Scientist: The target is the 2Fe-2S ferredoxin-type domain-containing protein from Zymoseptoria tritici, with this sequence: MLDIEDTGTAQVLFKTSNITATWLATEDLSLLELAEKAGLKPLHGCRSAMCGTCEVKVLKGQVYGPEGDKPQGILICQSRPATTEIELEL

The starting minibinder is: PSLKDRLRWAGQNLSGDLRLLMVAAESDDRFVMMFRERERPGNRLAVNLERSGGRWIARLLHMPDKSASPAERADFRRRARRSIRIIVESALAQ

Structure prediction before any mutation:
Amino acid sequence: MLDIEDTGTAQVLFKTSNITATWLATEDLSLLELAEKAGLKPLHGCRSAMCGTCEVKVLKGQVYGPEGDKPQGILICQSRPATTEIELEL
Amino acid sequence: PSLKDRLRWAGQNLSGDLRLLMVAAESDDRFVMMFRERERPGNRLAVNLERSGGRWIARLLHMPDKSASPAERADFRRRARRSIRIIVESALAQ
Repeated sequence: MLDIEDTGTAQVLFKTSNITATWLATEDLSLLELAEKAGLKPLHGCRSAMCGTCEVKVLKGQVYGPEGDKPQGILICQSRPATTEIELEL
Repeated sequence: PSLKDRLRWAGQNLSGDLRLLMVAAESDDRFVMMFRERERPGNRLAVNLERSGGRWIARLLHMPDKSASPAERADFRRRARRSIRIIVESALAQ
């Protein structure tokens, strides 16, 4: 027996800063935008994943978005949660 | 075959409008599947499948195309829900 439910949220922990933010599908913020909304000032440049300055390591969970150069690195300016819980090294 | 393998097969072969991007097993009771829609790749879907209290729950996290209207977003949610039910029920029944 399978129950199916739509979820509109993901919980994102910015582990280095120890700040938790709730990502809302209705807002559809990038992880960079979510961090900024939470009061962080992540490094970034072009916001289009071209320059790579927004690369952050994913510690837990999965994301949709371009991978960076480092292991587990993602470019948060163009990424969104794929799991309901995410931890980022930020 | 493992449930992960059955989910992968079902996601690849029974997906209809969706293209399976990956399946990960976080535990024996917890799986993640990621899809994009074939005809509108900006429409993305993550399925967080978890066994809880003797039942399976699939939590669908929809990421519609930025250009999608509210009606198009609602249509995507309806079609994705139908496809995911077929995929996961098939994998669980085996």

Colleague: Structures and outcomes alike are computed rather than measured, with each effect coming from a comparison of predicted interfaces.

Scientist: The first step edits the binder with L61A, in strand 4, and K66I, in a loop. What happens?

Colleague: The pair is computed to be strongly unfavorable. Leu61 lies against the target's Thr7, Trp23, Pro81 and Ala82, while Lys66 forms a salt bridge with its Asp28. After the edits, the model cannot place the binder reliably. Lost nonpolar bulk or the lost charge could be responsible.

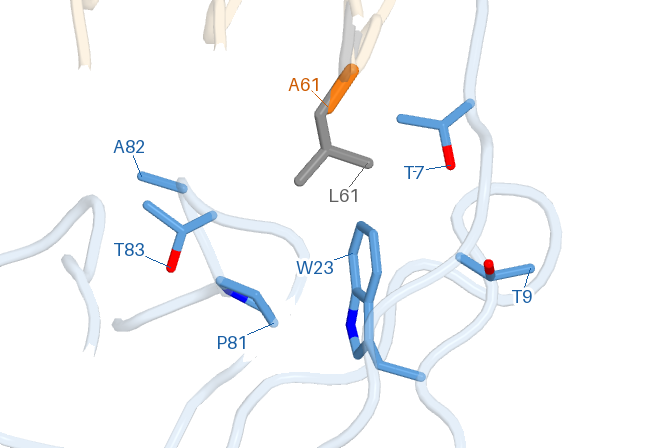
L61A beside target Thr7, Trp23, Pro81 and Ala82, with the old side chain gray, the new one orange and target residues blue. Only one of the repeated predictions is pictured each time, with dashes for its possible hydrogen bonds; the discussion ignores those that don't recur across predictions.

Scientist: What about N48R in strand 3 with R81V in helix 2?

Colleague: That design is less likely to bind, by the model. Asn48 hydrogen-bonds to the target backbone at Ala82 and Thr84, whereas arginine only rests on Thr83. Valine at 81 still touches target Ile4, but gives up Arg81's hydrogen bond to that residue's backbone and its salt bridge with Asp6. Either set of polar losses may matter.

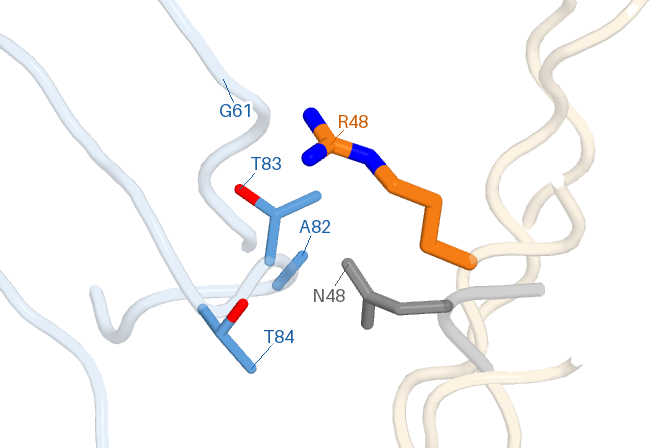
N48R near target Ala82, Thr83 and Thr84.

Scientist: And L21V, in strand 1?

Colleague: It is computed to be favorable, and becomes the current lead. Leu21 only grazes target Tyr64, and valine makes no lasting contact, so the benefit is probably indirect. Elsewhere, the binder's Arg30 gains a hydrogen bond to target Thr84, and Asn48 settles against that same threonine.

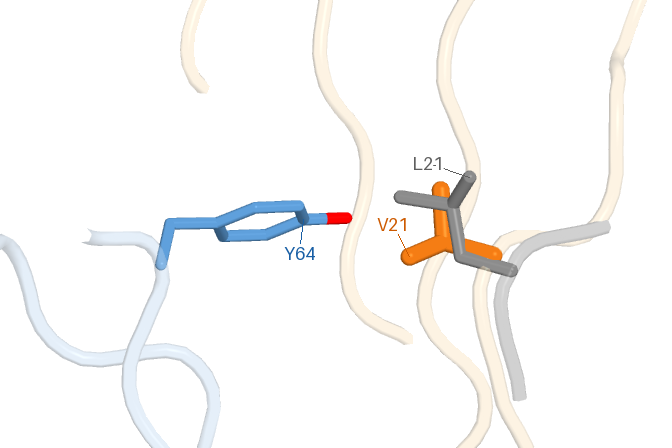
L21V near target Tyr64.

Scientist: Building on that, how does L61F do with E89S in helix 2?

Colleague: By the model, this version is less likely to bind than the current lead. Phenylalanine keeps Leu61's contact with target Trp23, leaves Thr7, and spreads onto Thr9, Ala10, Pro81, Thr83 and Thr84. Serine nearly loses the contact Glu89 makes with target Leu2. The binder's His62 also loses its hydrogen bond to Asp6. The ring may displace its neighbors, though the serine could equally be at fault.

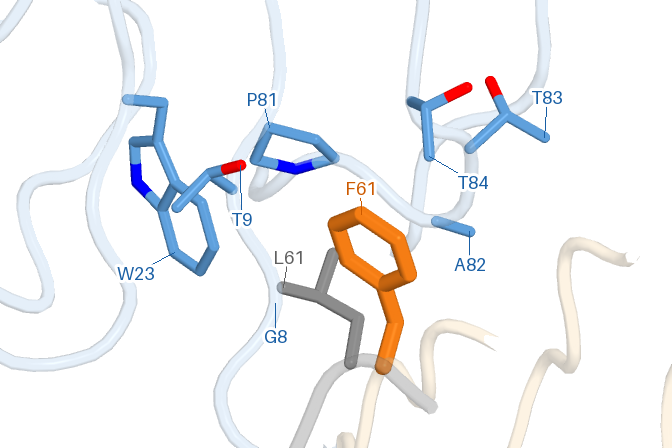
L61F among target Gly8, Thr9, Trp23 and Pro81 through Thr84.

Scientist: Suppose N48Y is paired with I57W in strand 4.

Colleague: The result is computed to be very unfavorable. In the current lead, Asn48 bonds to the target backbone at Ala82 and Thr84, and Ile57 leans on target Glu5. With both aromatics present, no dependable binding arrangement emerges. Crowding is plausible, but there are no new contacts to check it against.

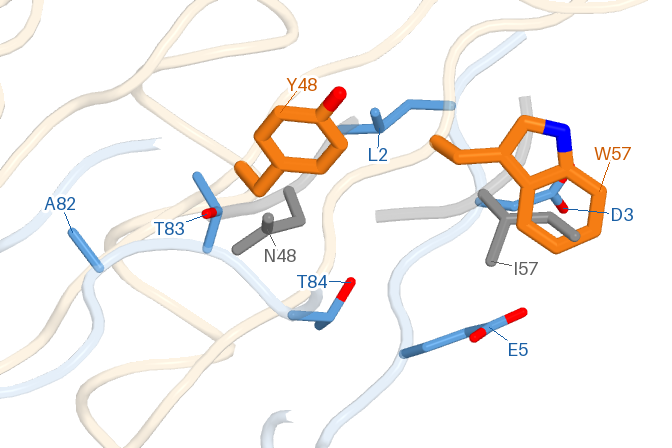
N48Y and I57W with target Asp3, Glu5, Ala82, Thr83 and Thr84.

Scientist: How about M34F in strand 2 and I84L in helix 2?

Colleague: Together they are computed to be unfavorable. Phenylalanine touches target Tyr64 and Ala82, just as Met34 does, while leucine loses Ile84's faint contact with target Ile4. The binder's Phe35 and Leu45 both lose backbone hydrogen bonds to Tyr64, so a rigid ring may disturb the fit there, although its effect isn't isolated.

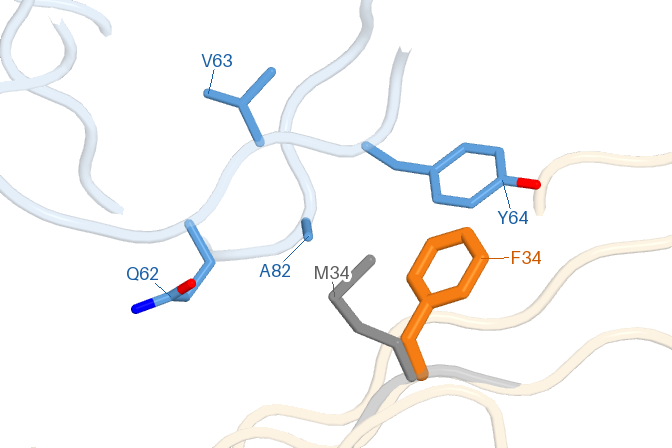
M34F beside target Gln62, Val63, Tyr64 and Ala82.

Scientist: What does L61R do alone?

Colleague: It makes the design much less likely to bind, by the model. Arginine still reaches target Thr7 and Trp23, and adds contact with Thr84 and a hydrogen bond to the Thr9 backbone, but loses leucine's contacts with Gly8 and Ala82. I infer that the new bond cannot pay for putting a charge against this largely nonpolar patch.

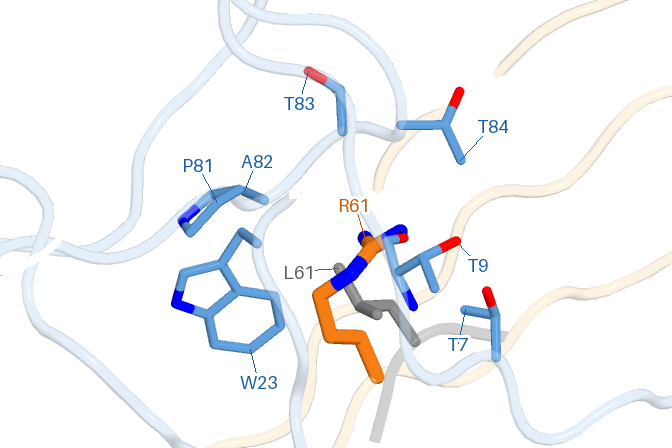
L61R among target Thr7, Thr9, Trp23, Ala82 and Thr84.

Scientist: And L60N with L61I, side by side in strand 4?

Colleague: This combination is computed to be favorable, so both join L21V in the current lead. Asparagine gives up Leu60's packing on target Ile4 but preserves the backbone pairing with Glu5 and Thr7, and the binder's Ala58 now touches Ile4. Isoleucine keeps a nonpolar side chain on target Thr7 and Trp23, exchanging Gly8 and Ala82 for Thr84. This step cannot divide the credit between them.

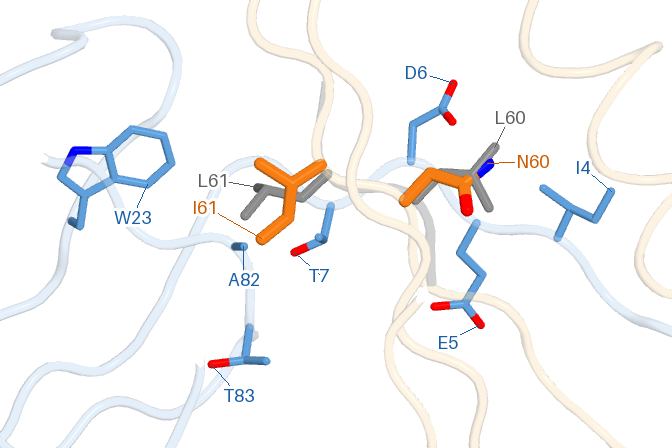
L60N and L61I with target Ile4 through Thr7, Trp23, Ala82 and Thr83.

Scientist: What comes of V32L, in strand 2?

Colleague: It is computed to be roughly neutral and isn't kept. Valine and leucine both lie against target Gln62 and Thr83, which suggests room for either. Nearby, the binder's Ala46 gains a backbone hydrogen bond to target Tyr64 while Phe35 loses its own.

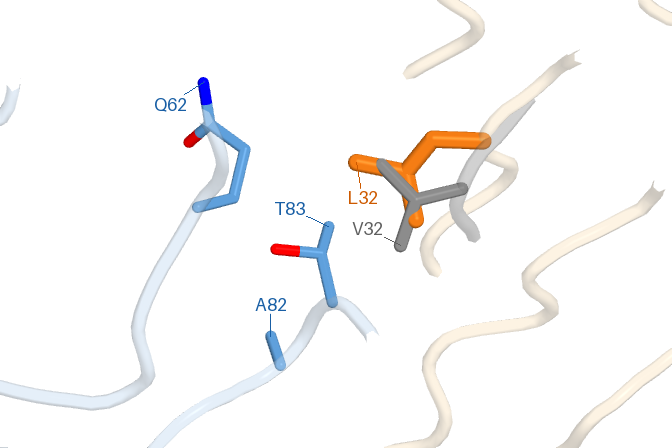
V32L beside target Gln62, Ala82 and Thr83.

Scientist: Take L49F in strand 3 with R85G in helix 2.

Colleague: Binding becomes far less likely, by the model. Leu49's marginal contact with target Leu2 disappears with phenylalanine. Arg85 hydrogen-bonds to the Leu2 backbone and covers Ile4, whereas glycine hardly reaches Ile4, and the binder's Glu89 comes off Leu2 too. Glycine also tends to destabilize helices, making it the likelier cause, though the edits come together.

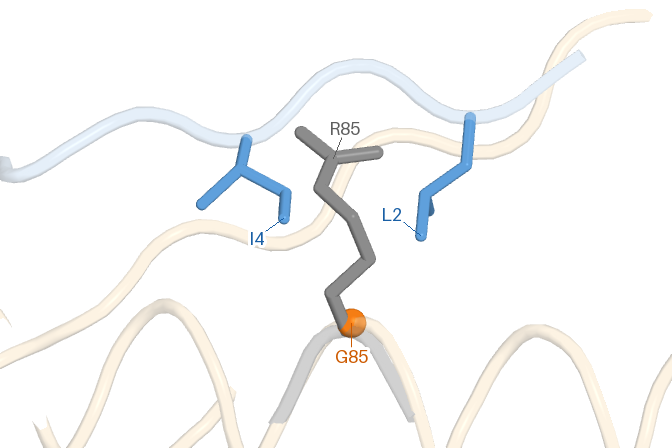
R85G near target Leu2 and Ile4.

Scientist: How does A58F fare, in strand 4?

Colleague: That edit is computed to be highly unfavorable. Ala58 pairs its backbone with target Asp3 and Glu5 and touches Ile4. Phenylalanine retains all that and adds Leu2, yet the binder's Met22, Arg30 and Phe35 lose contacts with target Gln62, Thr84 and Tyr64, respectively. Perhaps the extra bulk shifts how the whole binder sits.

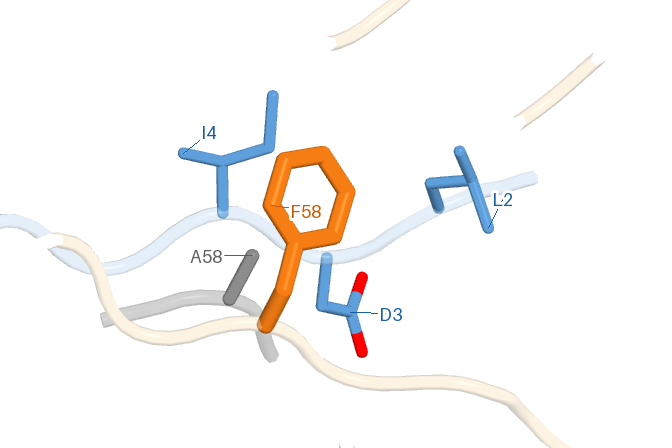
A58F beside target Leu2, Asp3 and Ile4.

Scientist: What if N60L restores the original leucine?

Colleague: The reversal is computed to be unfavorable. Leucine regains target Ile4 and keeps the backbone bonds to Glu5 and Thr7, but the binder's Arg30 and Leu45 lose hydrogen bonds to target Thr84 and Tyr64. So with Ile61 present, the model prefers asparagine, for reasons the local contacts don't reveal.

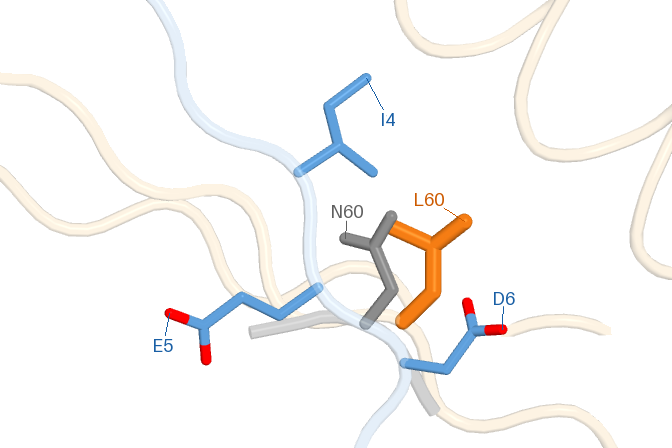
N60L beside target Ile4, Glu5 and Asp6.

Scientist: And A46L, in strand 3?

Colleague: By the model, that design is far less likely to bind. Ala46 sits against target Ala82, and with leucine there is no trustworthy placement of the binder. Two alanines in contact suggest a close approach, with too little room for a longer side chain.

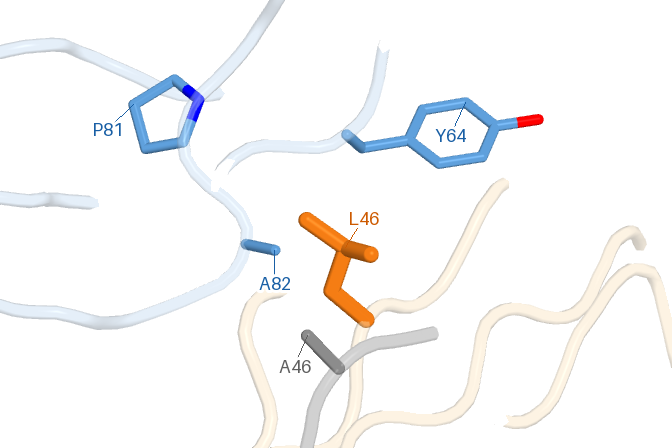
A46L near target Tyr64, Pro81 and Ala82.

Scientist: How about F35Y in strand 2 with N48Q?

Colleague: This design is more likely to bind, by the model, and becomes the current lead. Tyrosine keeps Phe35's backbone hydrogen bond to target Tyr64. Glutamine loses Asn48's bond to Ala82, but retains the one to the Thr84 backbone and still packs on Thr83. The binder's Glu26 gains a hydrogen bond to target Gln62, and Val32 reaches Ala82. Those adjustments may explain the gain, which can't be assigned to either edit alone.

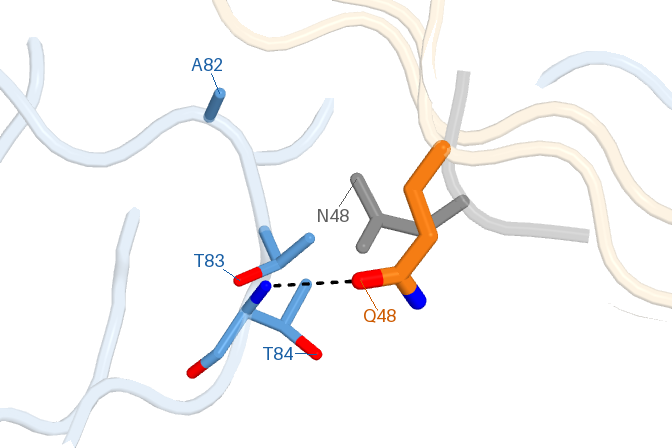
N48Q beside target Ala82, Thr83 and Thr84.

Scientist: From there, what do R44Y in strand 3 and A58Y do?

Colleague: They are computed to be strongly unfavorable. Tyrosine at 44 stays on target Tyr64 and bonds to the Pro81 backbone. It removes Arg44's possible repulsion with target Arg80, but also its salt bridge with Asp28. Tyrosine at 58 adds contact with target Leu2, while the binder's Tyr35 loses its bond to Tyr64. That resembles A58F, so bulk at 58 may be enough to explain it.

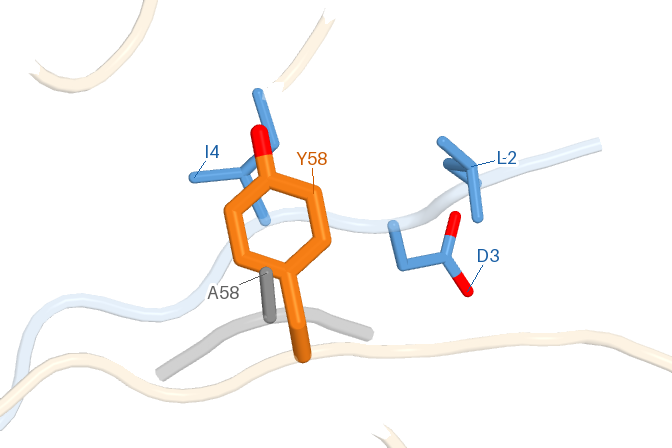
A58Y beside target Leu2, Asp3 and Ile4.

Scientist: What about A58I?

Colleague: Isoleucine leaves the design much less likely to bind, by the model. It keeps alanine's backbone pairing and contact with target Ile4, and adds Leu2. Across the interface, the binder's Tyr35 and Arg44 lose contacts with target Tyr64, and Met34 leaves Val63. Since isoleucine generally suits strands, size seems the problem, even without a ring.

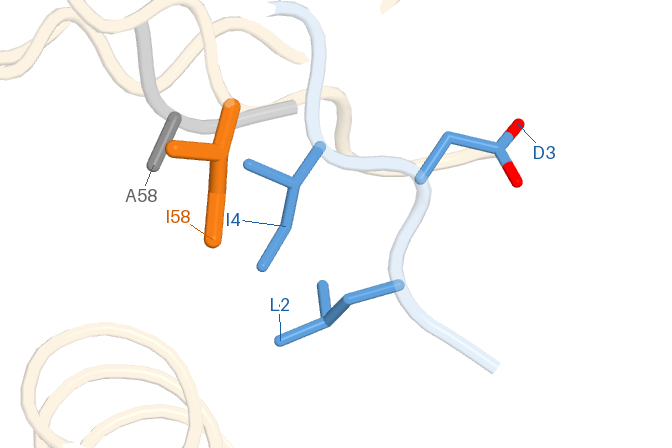
A58I beside target Leu2, Asp3 and Ile4.

Scientist: And R30Y, in strand 2?

Colleague: It is computed to be unfavorable. Arginine and tyrosine both merely brush target Thr83, so direct contacts explain little. The binder's Val32 and Met34 lose their packing on target Ala82 and Val63, which may reflect a small shift of that strand.

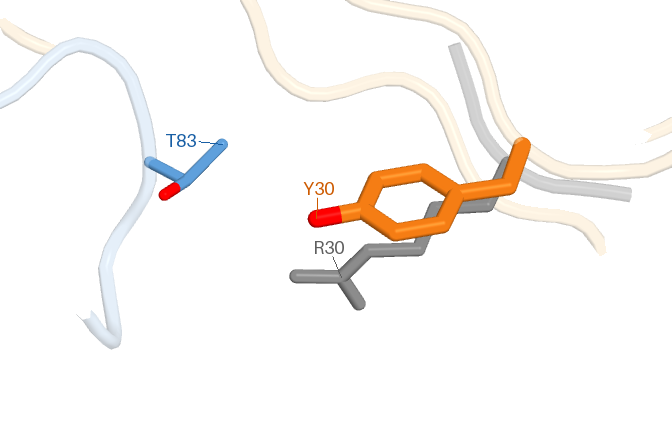
R30Y near target Thr83.

Scientist: What happens with W56R and A58N, both in strand 4?

Colleague: The pair is computed to be very unfavorable. Trp56 pairs its backbone with target Met1 and Asp3, and Ala58 continues along Asp3 and Glu5. After the edits, the model finds no convincing complex. Asparagine is larger than alanine and more polar, which may suit the space by target Ile4 poorly, but losing tryptophan could also unsettle the strand.

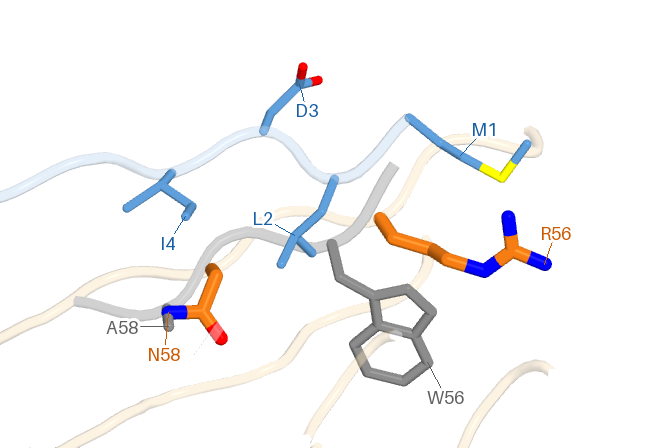
W56R and A58N along target Met1, Leu2, Asp3 and Ile4.

Scientist: Which design comes out best overall?

Colleague: The one carrying L21V, F35Y, N48Q, L60N and L61I. By the model, it is far more likely to bind than the start, and its interface is confidently predicted. Its sequence is: PSLKDRLRWAGQNLSGDLRLVMVAAESDDRFVMMYRERERPGNRLAVQLERSGGRWIARNIHMPDKSASPAERADFRRRARRSIRIIVESALAQ

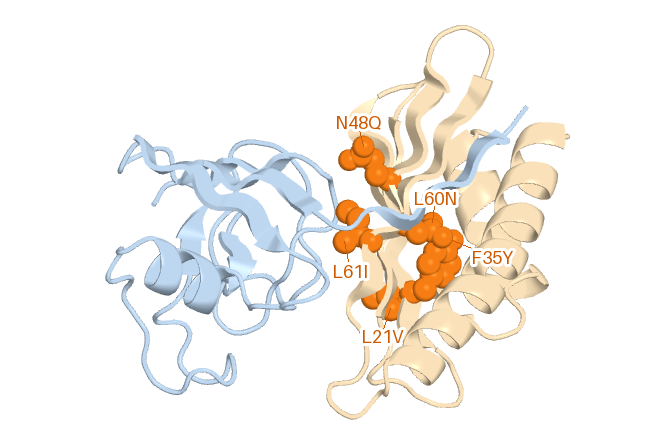
The whole final complex, with the target pale blue, the binder pale orange and side chains that differ from the start as orange spheres.

Scientist: So what does this target want from a binder?

Colleague: The predictions favor a strand that pairs with the target's first residues, here through the backbones of Trp56, Ala58 and Asn60. They favor alanine at 58, asparagine over leucine at 60, and a medium aliphatic side chain at 61 against target Trp23. The target's acidic Asp3, Glu5 and Asp6 are met by the binder's Arg55, Arg59 and Arg81, while Arg85 bonds to the target backbone at Leu2.

Around target Tyr64 and Ala82 through Thr84, the favored design has alanine at 46, an amide at 48, flexible methionine at 34 and tyrosine at 35, with valine or leucine about equal at 32. At the margins, valine at 21 and arginine at 30 are preferred.

The predictions weigh most clearly against larger side chains at 46 or 58 and arginine at 61. Removing the polar contacts of binder Arg81 or Arg85 also looks risky, though that evidence comes from paired edits. Extra contact at one position is a poor guide when the rest of the predicted interface loosens.